A phenylalanine on a helix, flanked by other nonpolar side chains, marks the site examined here on the ribosomal processing cysteine protease Prp from Lachnospiraceae. The binder is an antibody Fv.

Target sequence: MPSVVFLYSERSETGMIHVKIRPDGLSVDGHAGAGPYGHDIVCAAVSALTFTLEAALRELSQDGIESCTEPAGHVSVKWQKLSDTGRAYVDAWFLGICMVANSYNCITFV

Starting design: VH: QVQLQESGGGLVNLGGSMTLSCVASGFYFQYYMMSWVRQTPEKTLELVAAIEPLEGGPYYPDTLKGRVTISRDNAKKTLYLQMSSLNFEDTALYYCARLGPIYGEMQYWGQGTTVTVSS VL: DIELTQSPPSLPVSLGDQVSISCRSSQSLEDENGISLLHWYLQKPGQSPKLVIYKVDDRYSGVPDRFSGSGSGTDFTLKISRVAAEDLGLYFCSQVTEESLTFGSGTKLEIK

Here is the predicted structure of the unmutated complex.
Amino acid sequence: MPSVVFLYSERSETGMIHVKIRPDGLSVDGHAGAGPYGHDIVCAAVSALTFTLEAALRELSQDGIESCTEPAGHVSVKWQKLSDTGRAYVDAWFLGICMVANSYNCITFV
Amino acid sequence: QVQLQESGGGLVNLGGSMTLSCVASGFYFQYYMMSWVRQTPEKTLELVAAIEPLEGGPYYPDTLKGRVTISRDNAKKTLYLQMSSLNFEDTALYYCARLGPIYGEMQYWGQGTTVTVSS
Amino acid sequence: DIELTQSPPSLPVSLGDQVSISCRSSQSLEDENGISLLHWYLQKPGQSPKLVIYKVDDRYSGVPDRFSGSGSGTDFTLKISRVAAEDLGLYFCSQVTEESLTFGSGTKLEIK
Repeated sequence: MPSVVFLYSERSETGMIHVKIRPDGLSVDGHAGAGPYGHDIVCAAVSALTFTLEAALRELSQDGIESCTEPAGHVSVKWQKLSDTGRAYVDAWFLGICMVANSYNCITFV
Repeated sequence: QVQLQESGGGLVNLGGSMTLSCVASGFYFQYYMMSWVRQTPEKTLELVAAIEPLEGGPYYPDTLKGRVTISRDNAKKTLYLQMSSLNFEDTALYYCARLGPIYGEMQYWGQGTTVTVSS
Repeated sequence: DIELTQSPPSLPVSLGDQVSISCRSSQSLEDENGISLLHWYLQKPGQSPKLVIYKVDDRYSGVPDRFSGSGSGTDFTLKISRVAAEDLGLYFCSQVTEESLTFGSGTKLEIK
């Protein structure tokens, strides 16, 4: 199934952290508990990227967002429409996620 | 400056095979979804293939499955398209394009390389 | 695959005209949250296509505000309020869904 949002298939290497990207939001799941080598470092990196994105969208580009950090190990950010600046922040977040995924085998795109 | 440069086009016989290349510069190539899009002599645009970032998987339209292979060499910042069993409908200008990560819009296109299938 | 039919296929204009280009899809482009990934490209003579509008109504960086997009479901429109010489060329809509990524049939904007 072809689309940038929908082409990220579960054919990727197995990982403990699931990242989902949609046109109206993103979510990260599974960064709690034990995992393969580097899991804790990846959880910290992904959390830092995601909370920084939430803050940037809310405070720097002032985009309307909804976020949720429940249950434990889950973070989601949703939006209706992004400003040009907010779009750039989400693009930067995605690049950061890819950089971590390139270094550690702990992330699966779903 | 983002740059995409296609090569490898030319004249090819009916039923033949060829490989196109696209060299990228000015961005971290490995982190972007990339695609091949062709434009027929009638100016119709058609997605030929796409490939996920990193070591991700390919996508092919149903009409082209089995005849085309997209691949990437992230170390060389190069995108490839292999085509086999070429027919006259494959005559086109072939573009390499970089997709945006959230919406799949093609913000950057190369200049294209022409494939002409002859008898 | 989802077909995108553009109309008209050719649109002769005078500079300064207001014009509209239609793109109709064979099925709804809305995802489960009502979002359509419908993009517009302009290919000027002798050039590669360039992004104009993405996600129905968002102008790409550097695109003049005389360009606007609208629509939903199966019917989408690109409007140009005052056609300039640099706006002439071949316009394509494009859609991105879980099923496919396809391009419209094309609309040629040319001087009458």

All structures and binding outcomes are computed, and none is measured. Numbering is sequential along each chain. Binder residues are marked VH or VL, and unmarked residues belong to the target. Each round mutates the baseline, the best design so far.

In the starting model, the VH loops cover the target's helical stretch from R87 to N102, including that phenylalanine, F94. The VL loops meet R22, P23, D24 and K81.

Round 1 combines VH Y103->M and VL N33->L, and binding is expected to be far weaker than the baseline's. Originally, VH Y103 in CDR-H3 lies against P23 and R87, while VL N33 in CDR-L1 hydrogen-bonds to D24. The variant cannot be placed reliably, so its contacts are unknown, and neither mutation can be blamed alone.

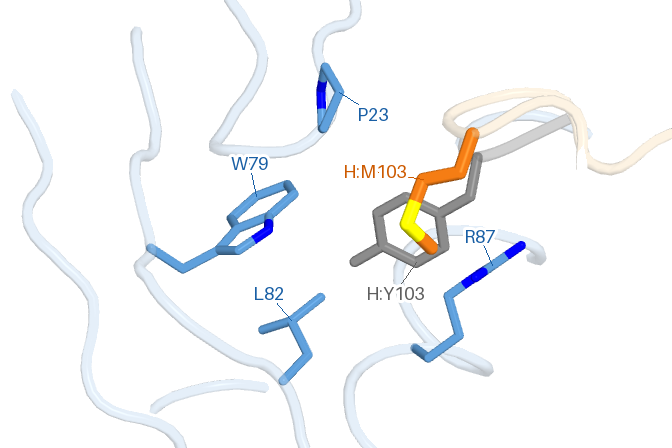
VH Y103->M is shown near target P23, W79, L82 and R87, with the old side chain gray, the new one orange and target residues blue. Here and below, any dashes link polar atoms that lie close in one sampled model; some don't hold up in repeat predictions, and the text doesn't count them.

In round 2, VH P53->L and VL N33->M leave the predicted interaction about as strong as before. The leucine in CDR-H2 keeps the proline's contact with F94 and adds C98, while the methionine stays against D24 but loses the hydrogen bond. A gain may be offsetting a loss, and the baseline is unchanged.

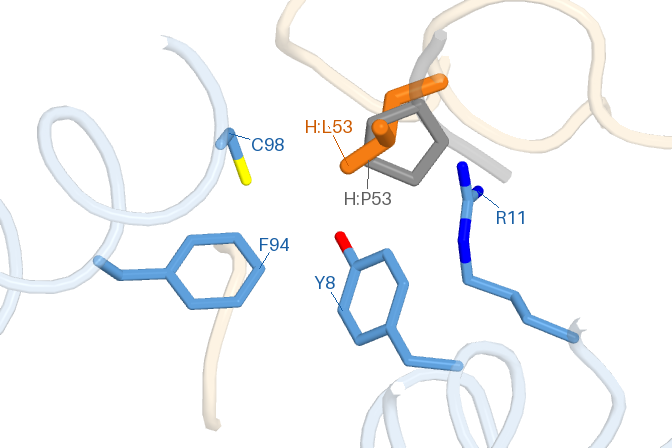
VH P53->L is shown with target Y8, R11, F94 and C98.

Round 3 introduces VH Y32->K and VL E99->M, and predicted affinity goes down. VH Y32 in CDR-H1 rests on L95, whereas lysine finds no lasting partner. VL position 99 in CDR-L3, previously free, only brushes M1. Lost nonpolar packing may contribute, as may the loss of salt bridges from VL D31 and VL E32 to R22.

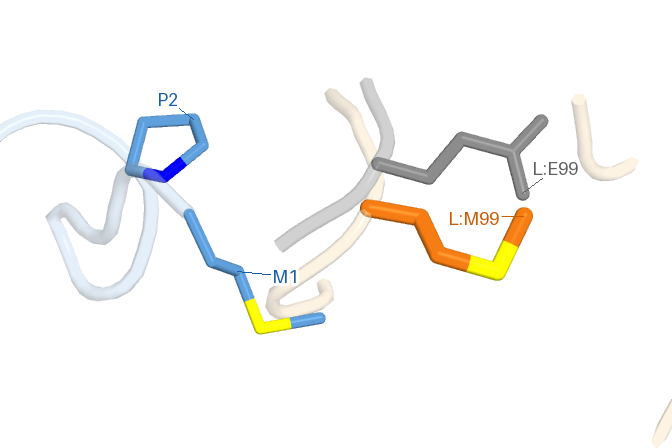
VL E99->M is shown with target M1 and P2.

With VH Y31->M and VH P101->F in round 4, the Fv is predicted to bind much as before. The methionine in CDR-H1 retains the tyrosine's contacts with L95, C98 and M99 but misses N102. The phenylalanine in CDR-H3 adds L95 to the proline's D91 and F94. The helix stays covered, which may explain the even result, and neither mutation is kept.

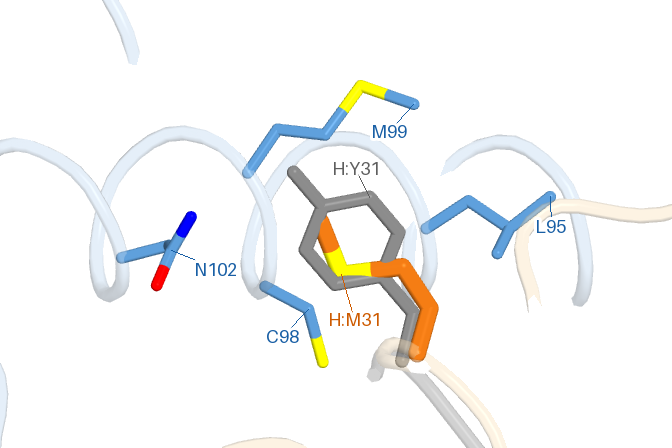
VH Y31->M is shown with target L95, C98, M99 and N102.

The round 5 variant, VH P53->F, is predicted to bind better. Where proline meets only F94, phenylalanine reaches F94, C98 and F109. Its large ring probably fills this hydrophobic patch more fully than proline or the leucine of round 2, which stops short of F109. This single mutation enters the baseline.

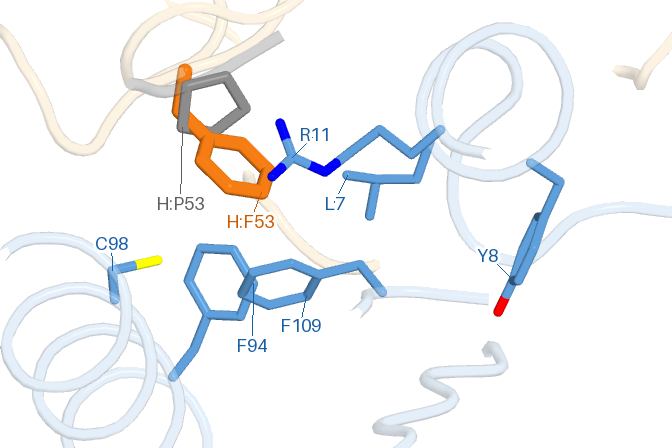
VH P53->F is shown with target L7, Y8, R11, F94, C98 and F109.

For VH P101->D with VH G104->L in round 6, computed affinity is higher than the baseline's. The proline, by now touching only F94, becomes an aspartate that keeps this contact and forms a salt bridge with R87, though it also lies against the like-charged D91. VH position 104 goes from grazing V4 to grazing F6, and the VL salt bridges to R22 drop out. The new charge pair may explain the gain, but neither mutation is tested alone. Both are carried forward.

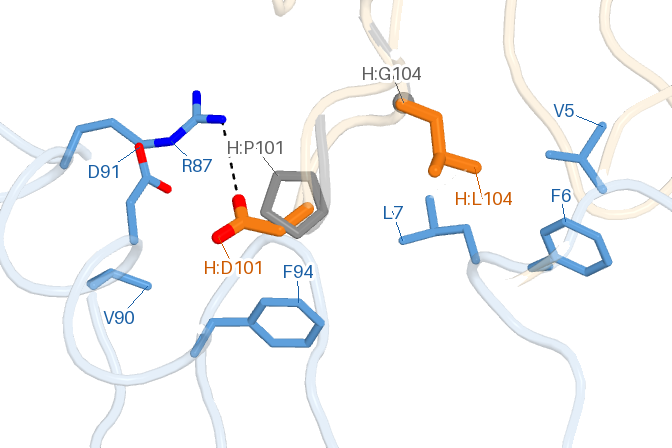
VH P101->D and VH G104->L are shown with target residues including F6, R87, D91 and F94.

For VH E52->Q in round 7, binding is expected to be on par with the baseline's. This CDR-H2 glutamate now rests on F6, and the similarly sized glutamine touches both F6 and L7. The charge seems to matter little beside these nonpolar residues, and glutamate stays.

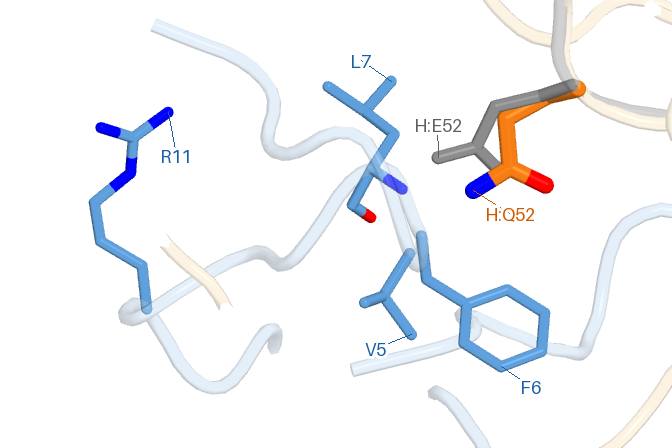
VH E52->Q is shown with target V5, F6, L7 and R11.

In round 8, VL R59->K leaves the modelled interaction undisturbed. At this CDR-L2 position, arginine and lysine both merely skim D84, so exchanging one positive side chain for another has little to alter.

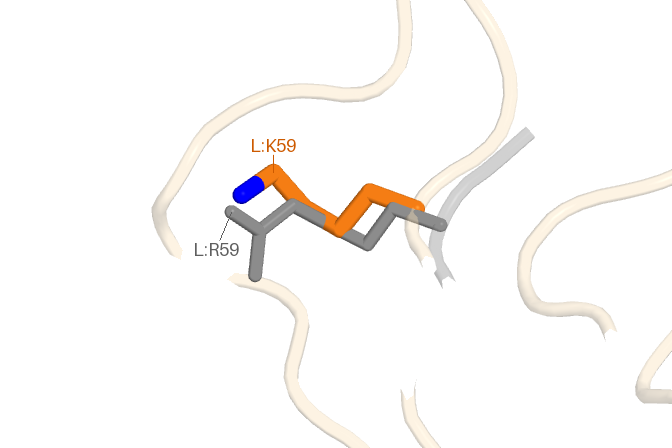
VL R59->K is shown, with no target residue near enough to draw.

Round 9 tests VL R59->H, and predicted affinity is flat. The shorter, mostly neutral histidine makes the same marginal contact with D84, suggesting that a positive charge contributes little here. The baseline keeps arginine.

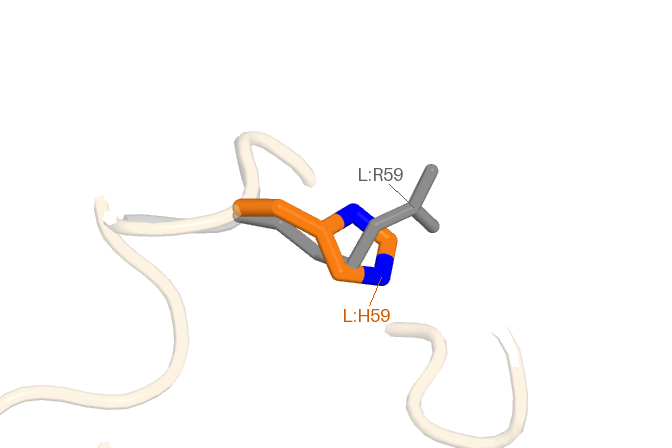
VL R59->H is shown without target residues, as none lies close enough.

With VH E105->D and VL Y54->P in round 10, the Fv is predicted to bind more tightly. The shorter acid in CDR-H3 preserves the salt bridge to R87, which VL framework position 54 only brushes as either tyrosine or proline. VL K55 gains a hydrogen bond to the Q80 backbone, while VH D101 loses its bridge to R87 and VH I102 leaves P23. These contacts do not clearly explain the gain. Both mutations join the baseline.

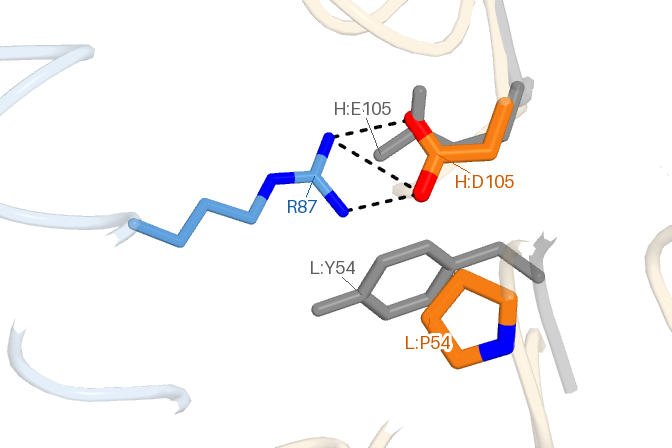
VH E105->D and VL Y54->P are shown with target R87.

The round 11 variant, VH G57->S with VH Y103->P, is predicted to bind far worse. VH position 57 in CDR-H2 has no stable target contact before or after. Proline at VH 103 keeps R87 but loses the tyrosine's contact with P23, and the VL links to Q80 and K81 also go. Removing the aromatic ring and constraining the loop backbone are plausible causes, although the serine's effect is not separated.

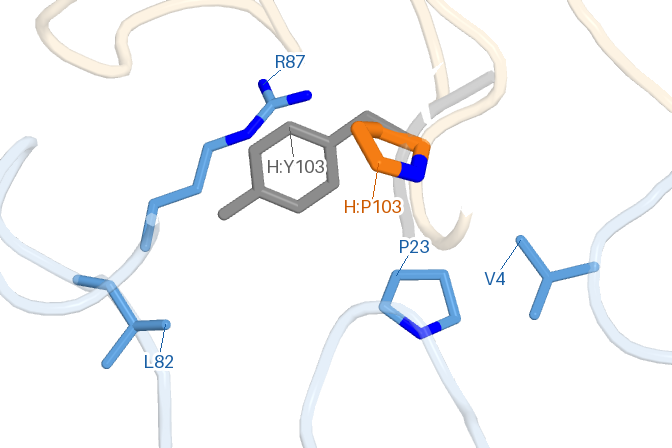
VH Y103->P is shown with target V4, P23, L82 and R87.

For VH Y31->I with VL R59->N in round 12, computed affinity is lower. Isoleucine holds L95 and C98 and adds F94, but gives up M99 and N102. The asparagine, like the arginine, stays peripheral. Elsewhere, VH Y32 leaves L95, VH L54 leaves N102, and VL D58 loses its salt bridge to K81. Since VL 59 tolerates other residues, the short, branched isoleucine is the likelier cause.

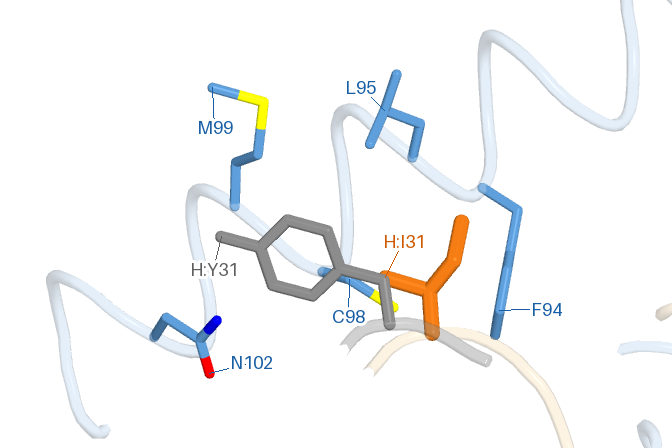
VH Y31->I is shown with target F94, L95, C98, M99 and N102.

For VL R59->P with VL E98->Y in round 13, expected binding is level with the baseline's. Proline settles against S83 and D84, more closely than arginine does, while VL position 98 in CDR-L3 trades a faint contact with P2 for one with M1. Loss of the bridge from VL D58 to K81 may cancel the added packing, and the pair is not kept.

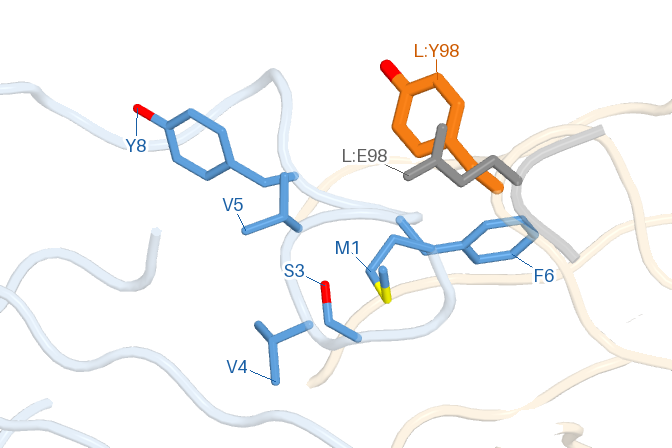
VL E98->Y is shown with target M1, S3, V4, V5, F6 and Y8.

In round 14, VH E52->N and VH D101->H leave predicted binding essentially unchanged. Asparagine gives up F6 and only grazes L7. Histidine removes the like-charge pairing with D91, keeps F94 and adds L95, but VH F53 loses F109, which VH L54 picks up. These shifts may balance, and the baseline stands.

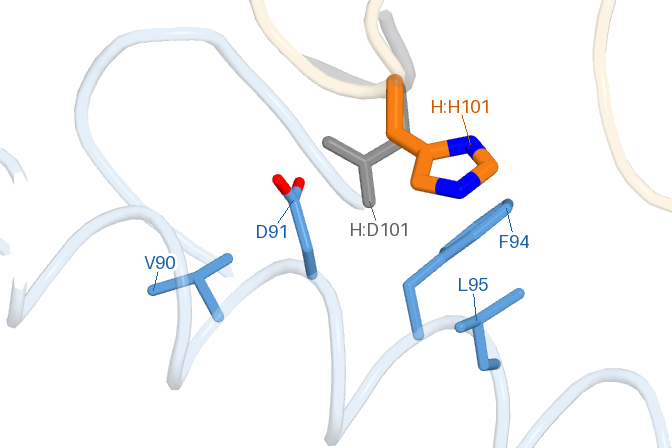
VH D101->H is shown with target V90, D91, F94 and L95.

The round 15 variant, VL Y60->W with VL L101->I, is predicted to bind about equally well. VL position 60 in CDR-L2 moves from skimming D84 to skimming R87. The isoleucine in CDR-L3 reaches F6, where leucine has no steady contact, while VL K55 loses its hydrogen bond to Q80. The exchange appears to bring no net benefit, and neither mutation is retained.

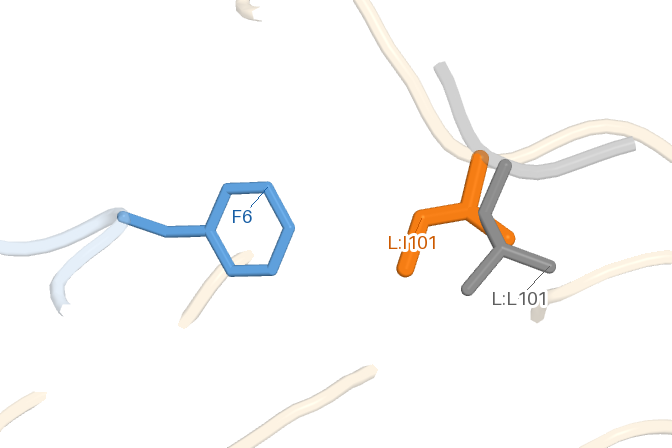
VL L101->I is shown with target F6.

The best design is the round 10 baseline, predicted to bind far better than the start and modelled with a confident interface. It carries VH P53->F, VH P101->D, VH G104->L, VH E105->D and VL Y54->P.

Final design: VH: QVQLQESGGGLVNLGGSMTLSCVASGFYFQYYMMSWVRQTPEKTLELVAAIEFLEGGPYYPDTLKGRVTISRDNAKKTLYLQMSSLNFEDTALYYCARLGDIYLDMQYWGQGTTVTVSS VL: DIELTQSPPSLPVSLGDQVSISCRSSQSLEDENGISLLHWYLQKPGQSPKLVIPKVDDRYSGVPDRFSGSGSGTDFTLKISRVAAEDLGLYFCSQVTEESLTFGSGTKLEIK

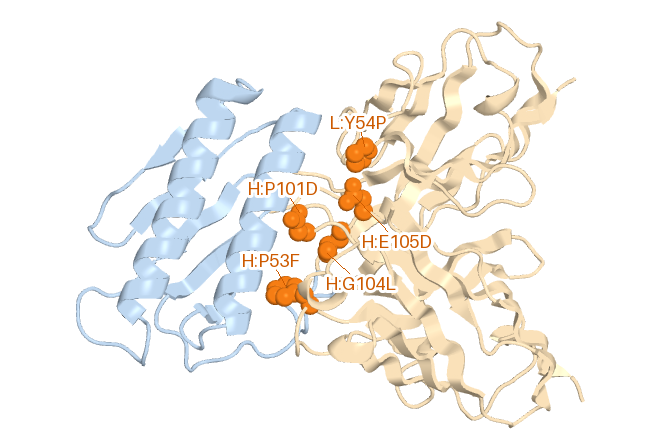
The whole final complex is shown with the target pale blue, the binder pale orange and side chains that differ from the start as orange spheres.

The predictions favor broad nonpolar coverage of the target helix. The clearest preference is phenylalanine at VH 53, against F94, C98 and F109. Beside it, VH Y31 spans L95 to N102 and VH Y32 covers L95, while VH Y103 lies across P23 and R87. An acid at VH 105 pairs with R87. The aspartates at VH 101 and VH 105 are each favored only as part of a double mutation, and the former appears replaceable.

Around this core, the best model pairs VL D31 and VL E32 with R22, VL N33 with D24, and VL D57 and VL D58 with K81. The mutations tried at VH 52, VL 59 and VL 60 offer no predicted gain. With the caution that each comes from a double mutation, the predictions argue against methionine or proline at VH 103, lysine at VH 32 and isoleucine at VH 31.